Client: The target is the HTH LytTR-type domain of the uncharacterized response regulatory protein VC_A0850 from Vibrio cholerae serotype O1.

Target sequence: LKASKGEEIHLIAVNELLYVKAEDKYLSLYKVHGATTHEYLLRSSLKELLAQLDPNQFWQIHRSIVVNVGKIDKVTRDFGGKMWVHIDRLQLPVSRALQHLFKVS

Starting antibody Fv: VH: QVELVQSGAEVKKPGESLKISCKGSGYNFENYLIGWVRQAPGKGLEWMGIIFEKLSIIRYSPSFQGQVTISADKSISTAYLQWSSLKASDTAMYYCARIRVNPDSASFDYWGQGTLVTVSS VL: DIALTQPASVSGSPGQSITISCTGTSSDIGRGNGVSWYQQHPGKAPKLMIYEDSERPSGVSNRFSGSKSGNTASLTISGLQAEDEADYYCSSLTVTDEPIVFGGGTKLTVL

Computed backbone of the complex, before any changes:
Amino acid sequence: LKASKGEEIHLIAVNELLYVKAEDKYLSLYKVHGATTHEYLLRSSLKELLAQLDPNQFWQIHRSIVVNVGKIDKVTRDFGGKMWVHIDRLQLPVSRALQHLFKVS
Amino acid sequence: QVELVQSGAEVKKPGESLKISCKGSGYNFENYLIGWVRQAPGKGLEWMGIIFEKLSIIRYSPSFQGQVTISADKSISTAYLQWSSLKASDTAMYYCARIRVNPDSASFDYWGQGTLVTVSS
Amino acid sequence: DIALTQPASVSGSPGQSITISCTGTSSDIGRGNGVSWYQQHPGKAPKLMIYEDSERPSGVSNRFSGSKSGNTASLTISGLQAEDEADYYCSSLTVTDEPIVFGGGTKLTVL
């Protein structure tokens, strides 16, 4: 994938992506670089990007969030019952239907 | 190529235990949900539960909670469905299936061939 | 328990179009783009025909199409063929205590 960071164009290997977030006019691609997470920008839609991604590796868990399933660290619930997917110390929201599906019995 | 292969047909008596298996290949087993679906003779499909091995999530349908145990062994890419004491009403075809999720959907994209369980005295 | 209502049977002649309905509520069918459809021939495992209301998996004929209006999803089969004779099930993710539900099934007969 070609994505920008500031004035630079970077080639990003798909297997290095942690997650993607949809913004108003662009996608934010997050990957680990060294000890930190870097944001890269891609002018595209989630639909277009998902068509290029391996569905075995990437799931859309929220209207605006696509995750690399292999990079998920854990899942937590807060006191309100809201479920959070954790990747690299970040907390990502999950759709209401998926929160319900993943409720531990 | 994604494939789910289930253990063979079983003929059992009421009160006996049973553990049937579903082995996945052609994909990263632990990164997908595996679901179990029951089909009684001449009847429709009933969702029994799921397991998401990577996150240690097991979710049962309320209709099957406490009646079966769902488990997996990721080292051999296998999911299991288990009864401690079978009943005649457990006679059915049992399918495993891989589940693909999106924010508003869960679809069973690959199915095992089924395991027929017959429980009769 | 079945939460989605399908007709018990439908029939059509070769070359015709038929539609199978699947009716639920705002807690399942009426939510987002979440309906899937399965074809099951006698003695065989189900096969995914439609997902996310209207999407076809690779290898599924474009004679199969899905749509949804309100709390009713529809599977339409155009150019009906003998091999389309099977049972058809809809399914939906829900926000109830039963997070995945199937319809009761529809037997399609090709006359």

Consultant: All structures and binding effects discussed here are predicted, not measured.

Client: Numbering each chain sequentially, what is the expected affinity change for VH leucine 33 to isoleucine with VH arginine 100 to methionine?

Consultant: None to speak of. Ile33 meets the target's Trp59 and Phe102 as leucine does, and Met100 keeps arginine's contact with target Pro55, which may need only a nonpolar stretch of side chain. The starting design remains our reference.

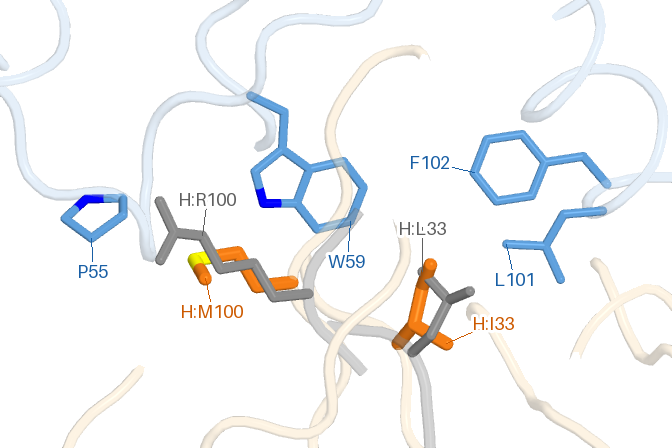
VH Leu33 to isoleucine and Arg100 to methionine (old gray, new orange), with target Pro55, Trp59, Leu101 and Phe102 (blue). The close-ups each come from a single predicted structure, whose polar contacts are dashed; the text goes by what most predictions agree on, which may be fewer bonds.

Client: Is binding predicted to improve with VH proline 103 to glycine?

Consultant: No, it is about the same. This CDR-H3 proline rests against target Gln60 and His62. Glycine gives up that packing, but its backbone NH, which proline lacks, allows a hydrogen bond to the Gln60 backbone, perhaps in compensation.

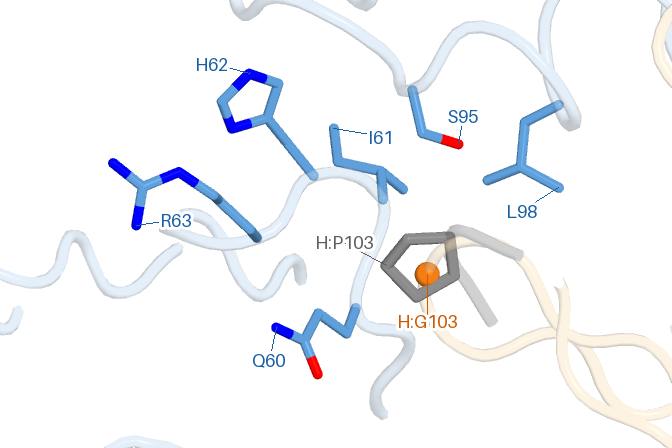
VH Pro103 to glycine, with target Gln60, His62 and Ser95.

Client: What happens to predicted affinity with VH isoleucine 50 to glutamate?

Consultant: It falls sharply. Ile50 in CDR-H2 nestles against target Leu101 and Phe102. The mutant cannot be placed reliably, so its contacts are unknown, but burying a charge on that hydrophobic patch is probably costly.

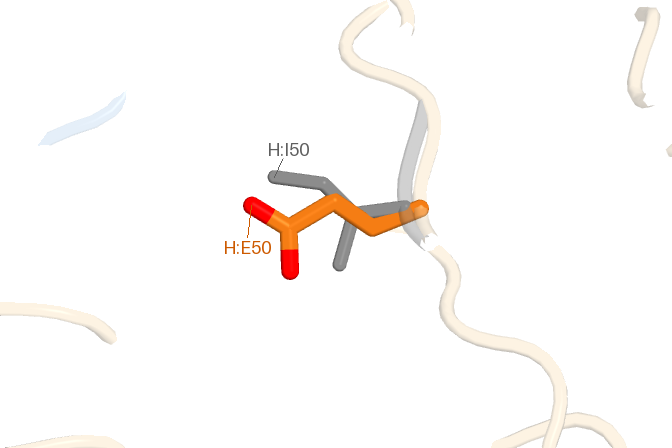
VH Ile50 to glutamate, with the old binder overlaid on the new pose and no target residue near enough to draw.

Client: How is affinity expected to respond to VL aspartate 97 to glutamate?

Consultant: Hardly at all. Either acid at this CDR-L3 position only grazes target His100.

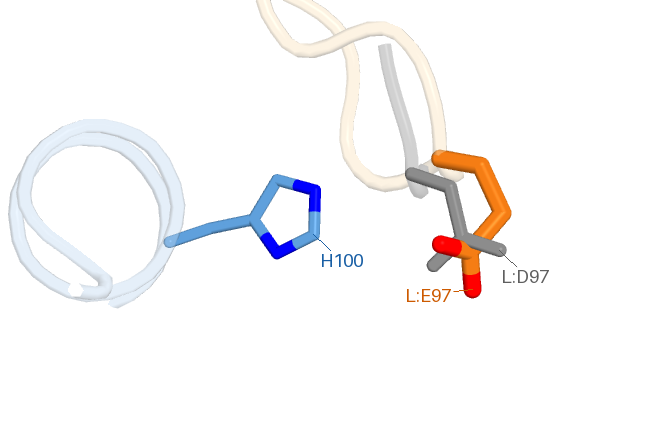
VL Asp97 to glutamate, with target His100.

Client: Does VH proline 103 to methionine give better predicted binding?

Consultant: No, much the same. Methionine gains the backbone hydrogen bond to target Gln60 and lies along His62 and Arg63. Its longer reach brings no evident advantage.

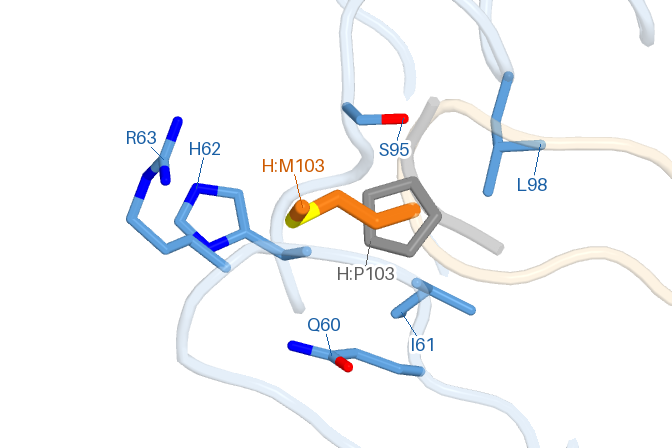
VH Pro103 to methionine, with target Gln60, His62 and Arg63.

Client: What happens with VH asparagine 31 to phenylalanine plus VL proline 99 to serine?

Consultant: Predicted affinity holds steady. In CDR-H1, the ring keeps asparagine's contact with target Val69 and adds Gln57 and Gly70. In CDR-L3, serine loses proline's contact with target Leu101. A gain and a loss may cancel, or neither may matter much.

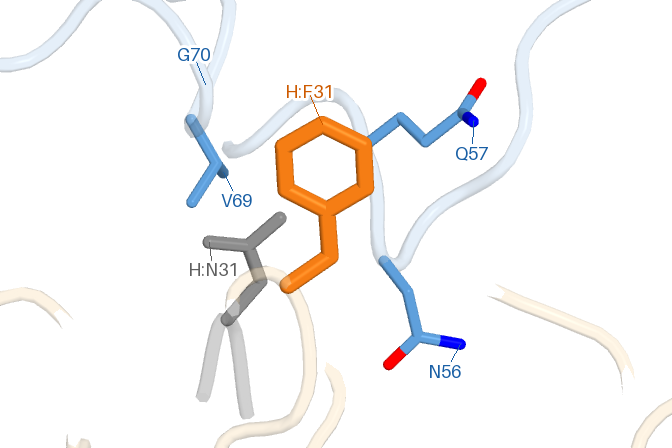
VH Asn31 to phenylalanine, with target Gln57, Val69 and Gly70.

Client: What affinity change is expected for VH arginine 59 to glutamate with VH proline 103 to histidine?

Consultant: Probably a decrease. Arg59 in CDR-H2 leans on target Lys103; glutamate also touches Phe102 and hydrogen-bonds to the target backbone. VH His103 spreads across target Gln60 through Arg63. These richer contacts do not explain the result, and this pair alone cannot assign blame.

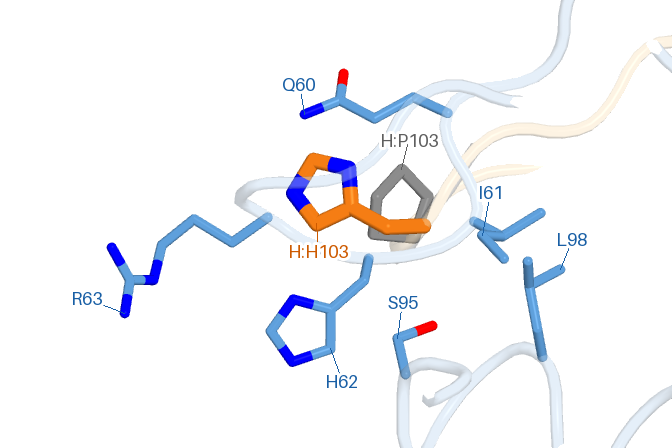
VH Pro103 to histidine, with target Gln60, Ile61, His62 and Arg63.

Client: Is modelled binding better with VH asparagine 102 to threonine and VH proline 103 to alanine?

Consultant: No, about the same. Either residue at 102 merely brushes target Gln60 and Leu98. Alanine preserves proline's contacts with target Gln60, His62 and Ser95 and adds the backbone bond to Gln60.

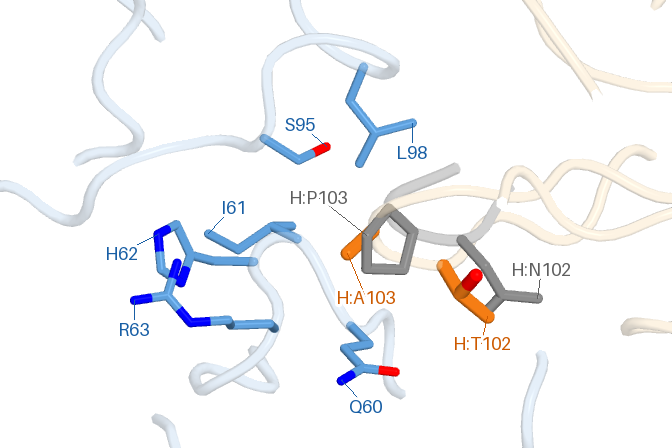
VH Asn102 to threonine and Pro103 to alanine, with target Gln60, His62, Ser95 and Leu98.

Client: What happens with VH proline 103 to glutamine and VL threonine 94 to tyrosine?

Consultant: Computed affinity falls. Glutamine touches target His62 and makes the same backbone bonds as the tolerated replacements, while tyrosine in CDR-L3, like threonine, scarcely reaches target His100. Neither site shows a clear cause.

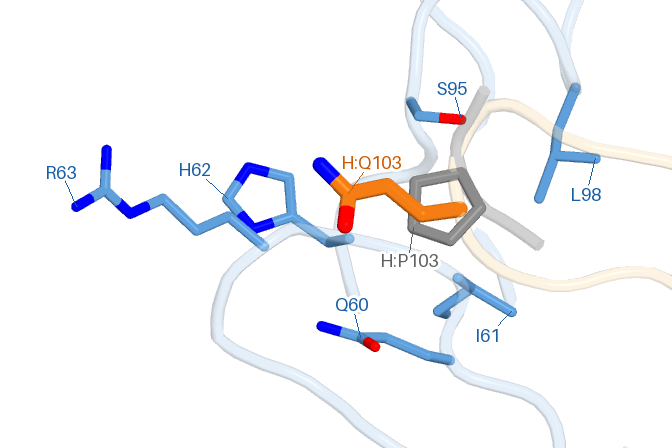
VH Pro103 to glutamine, with target Gln60, His62 and Ser95.

Client: What is the expected affinity change for VL valine 95 to leucine?

Consultant: An increase. Valine in CDR-L3 contacts target Ala97, and leucine also reaches Arg96 in the same helix. The longer nonpolar side chain plausibly covers more of that surface. This mutant becomes the reference.

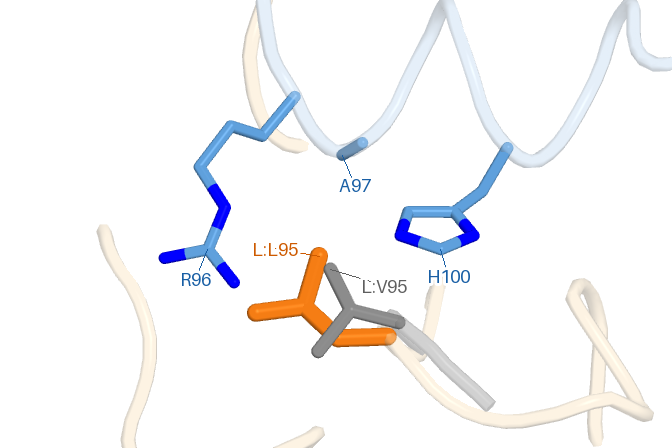
VL Val95 to leucine, with target Arg96, Ala97 and His100.

Client: Is that reference predicted to bind better with just VH arginine 59 to glutamate?

Consultant: No, worse. Here arginine hydrogen-bonds to the backbone of target His100 and lies against Lys103, whereas glutamate touches Phe102 and Val104. Glutamate cannot donate a hydrogen bond to a backbone carbonyl, which may matter here and in its earlier pairing with VH His103.

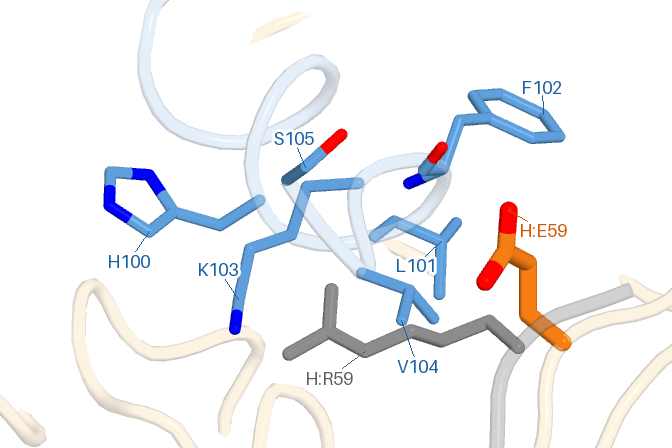
VH Arg59 to glutamate, with target His100 through Ser105.

Client: What happens with VH glutamate 53 to proline and VL asparagine 33 to leucine?

Consultant: Predicted affinity rises slightly, and both changes join the reference. Position 53 in CDR-H2 has no lasting target contact either way, and the CDR-L1 leucine only begins to skim target Ala97. The effect may be indirect: VH Arg59 gains a hydrogen bond to the target's Leu101 backbone, though VH Ile58 loses one to Ser105. Neither change can be credited alone.

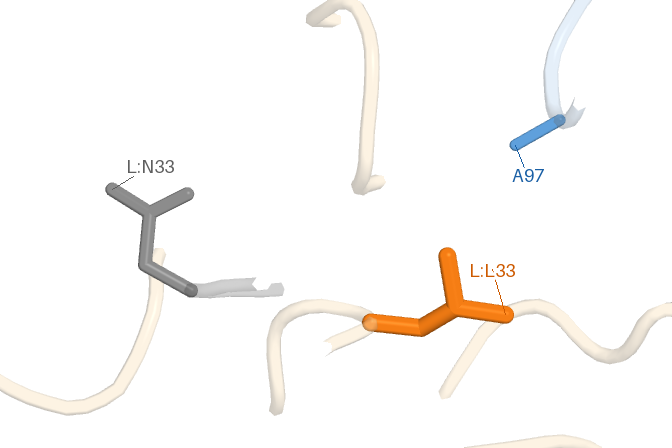
VL Asn33 to leucine, with target Ala97 and the old binder overlaid on the new pose.

Client: What shift in affinity is expected from VL aspartate 28 to asparagine?

Consultant: None of note. Neither side chain at this CDR-L1 position steadily engages the target, so the charge seems unimportant.

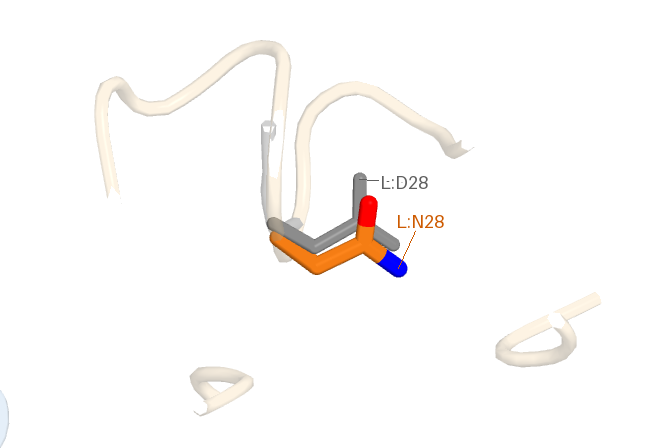
VL Asp28 to asparagine, with no target residue near enough to draw.

Client: Does VH tyrosine 27 to threonine give better predicted binding?

Consultant: Yes, better, and the reference takes on this change. The CDR-H1 tyrosine grazes target Asn56, while threonine makes no stable contact. VH Arg98 now settles against Asn56, but VH Tyr32 loses hydrogen bonds to target Pro55 and Asn56. Removing the ring may let the loops sit differently, though the contacts do not clearly explain the gain.

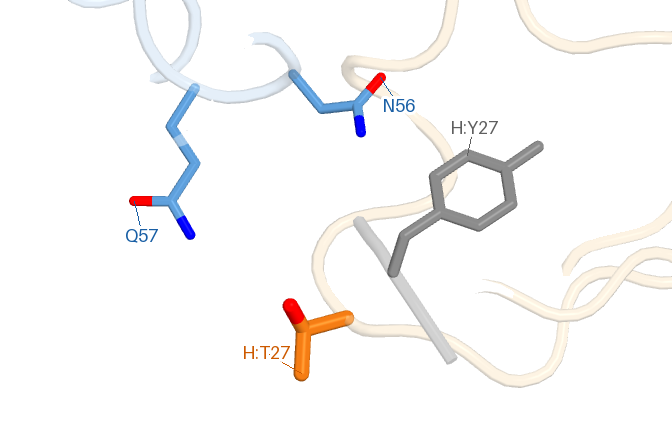
VH Tyr27 to threonine, with target Asn56 and Gln57.

Client: What happens to modelled affinity with VL threonine 96 to serine?

Consultant: It holds steady. This CDR-L3 residue hydrogen-bonds to target His100 through its own backbone, which serine does too.

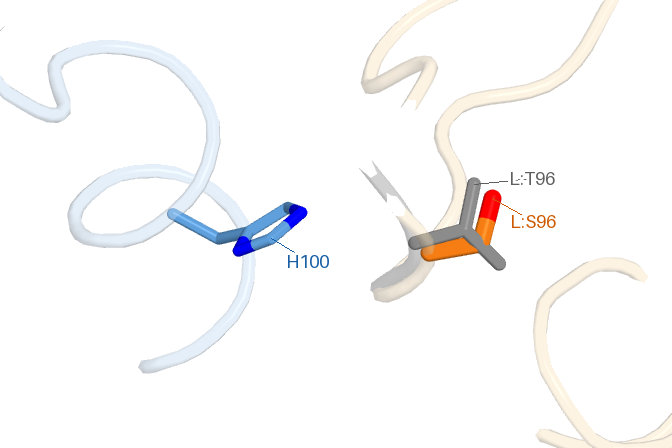
VL Thr96 to serine, with target His100.

Client: What is the expected affinity change for VL proline 99 to valine?

Consultant: A decrease. Valine contacts target His100 instead of Leu101. Nearby, VH Leu33 and Ile50 lose touch with target Phe102, and VH Arg59 loses its bond to the Leu101 backbone. The earlier mutant with serine here also gives up this position's Leu101 contact, without a net penalty, so the wider disturbance may be the cause.

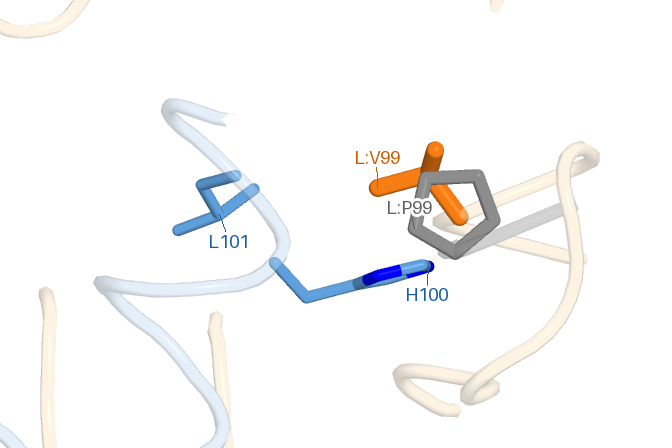
VL Pro99 to valine, with target His100 and Leu101.

Client: Which design ranks best overall?

Consultant: The one carrying VH Thr27 and Pro53 with VL Leu33 and Leu95. It is predicted to bind far better than the starting design.

Its sequence: VH: QVELVQSGAEVKKPGESLKISCKGSGTNFENYLIGWVRQAPGKGLEWMGIIFPKLSIIRYSPSFQGQVTISADKSISTAYLQWSSLKASDTAMYYCARIRVNPDSASFDYWGQGTLVTVSS VL: DIALTQPASVSGSPGQSITISCTGTSSDIGRGLGVSWYQQHPGKAPKLMIYEDSERPSGVSNRFSGSKSGNTASLTISGLQAEDEADYYCSSLTLTDEPIVFGGGTKLTVL

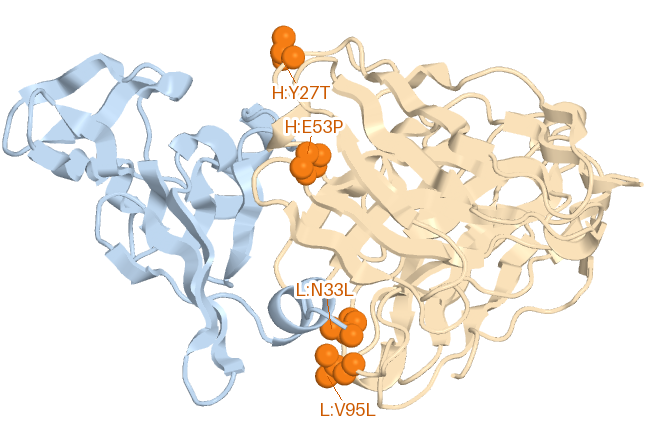
The final complex, target pale blue and binder pale orange, with side chains that differ from the start as orange spheres.

Client: What does this target want from a binder?

Consultant: The predictions favor hydrophobic cover for the target's Trp59, Leu98, Leu101 and Phe102, supplied by VH Leu33, Ile50, Phe52, Ile57 and Val101 with VL Leu93, Pro99 and Ile100. Beside that core, they favor leucine over valine at VL 95, against target Arg96 and Ala97, and arginine at VH 59, donating hydrogen bonds to the target backbone. Just off the interface, they prefer threonine to tyrosine at VH 27 and slightly favor VH Pro53 paired with VL Leu33.

VH 103 and VL 96 hydrogen-bond through their backbones and leave some choice: proline, glycine, methionine or apparently alanine at the former, threonine or serine at the latter. The predictions argue against glutamate at VH 50 above all, and also against glutamate at VH 59, valine at VL 99, and VH Gln103 combined with VL Tyr94.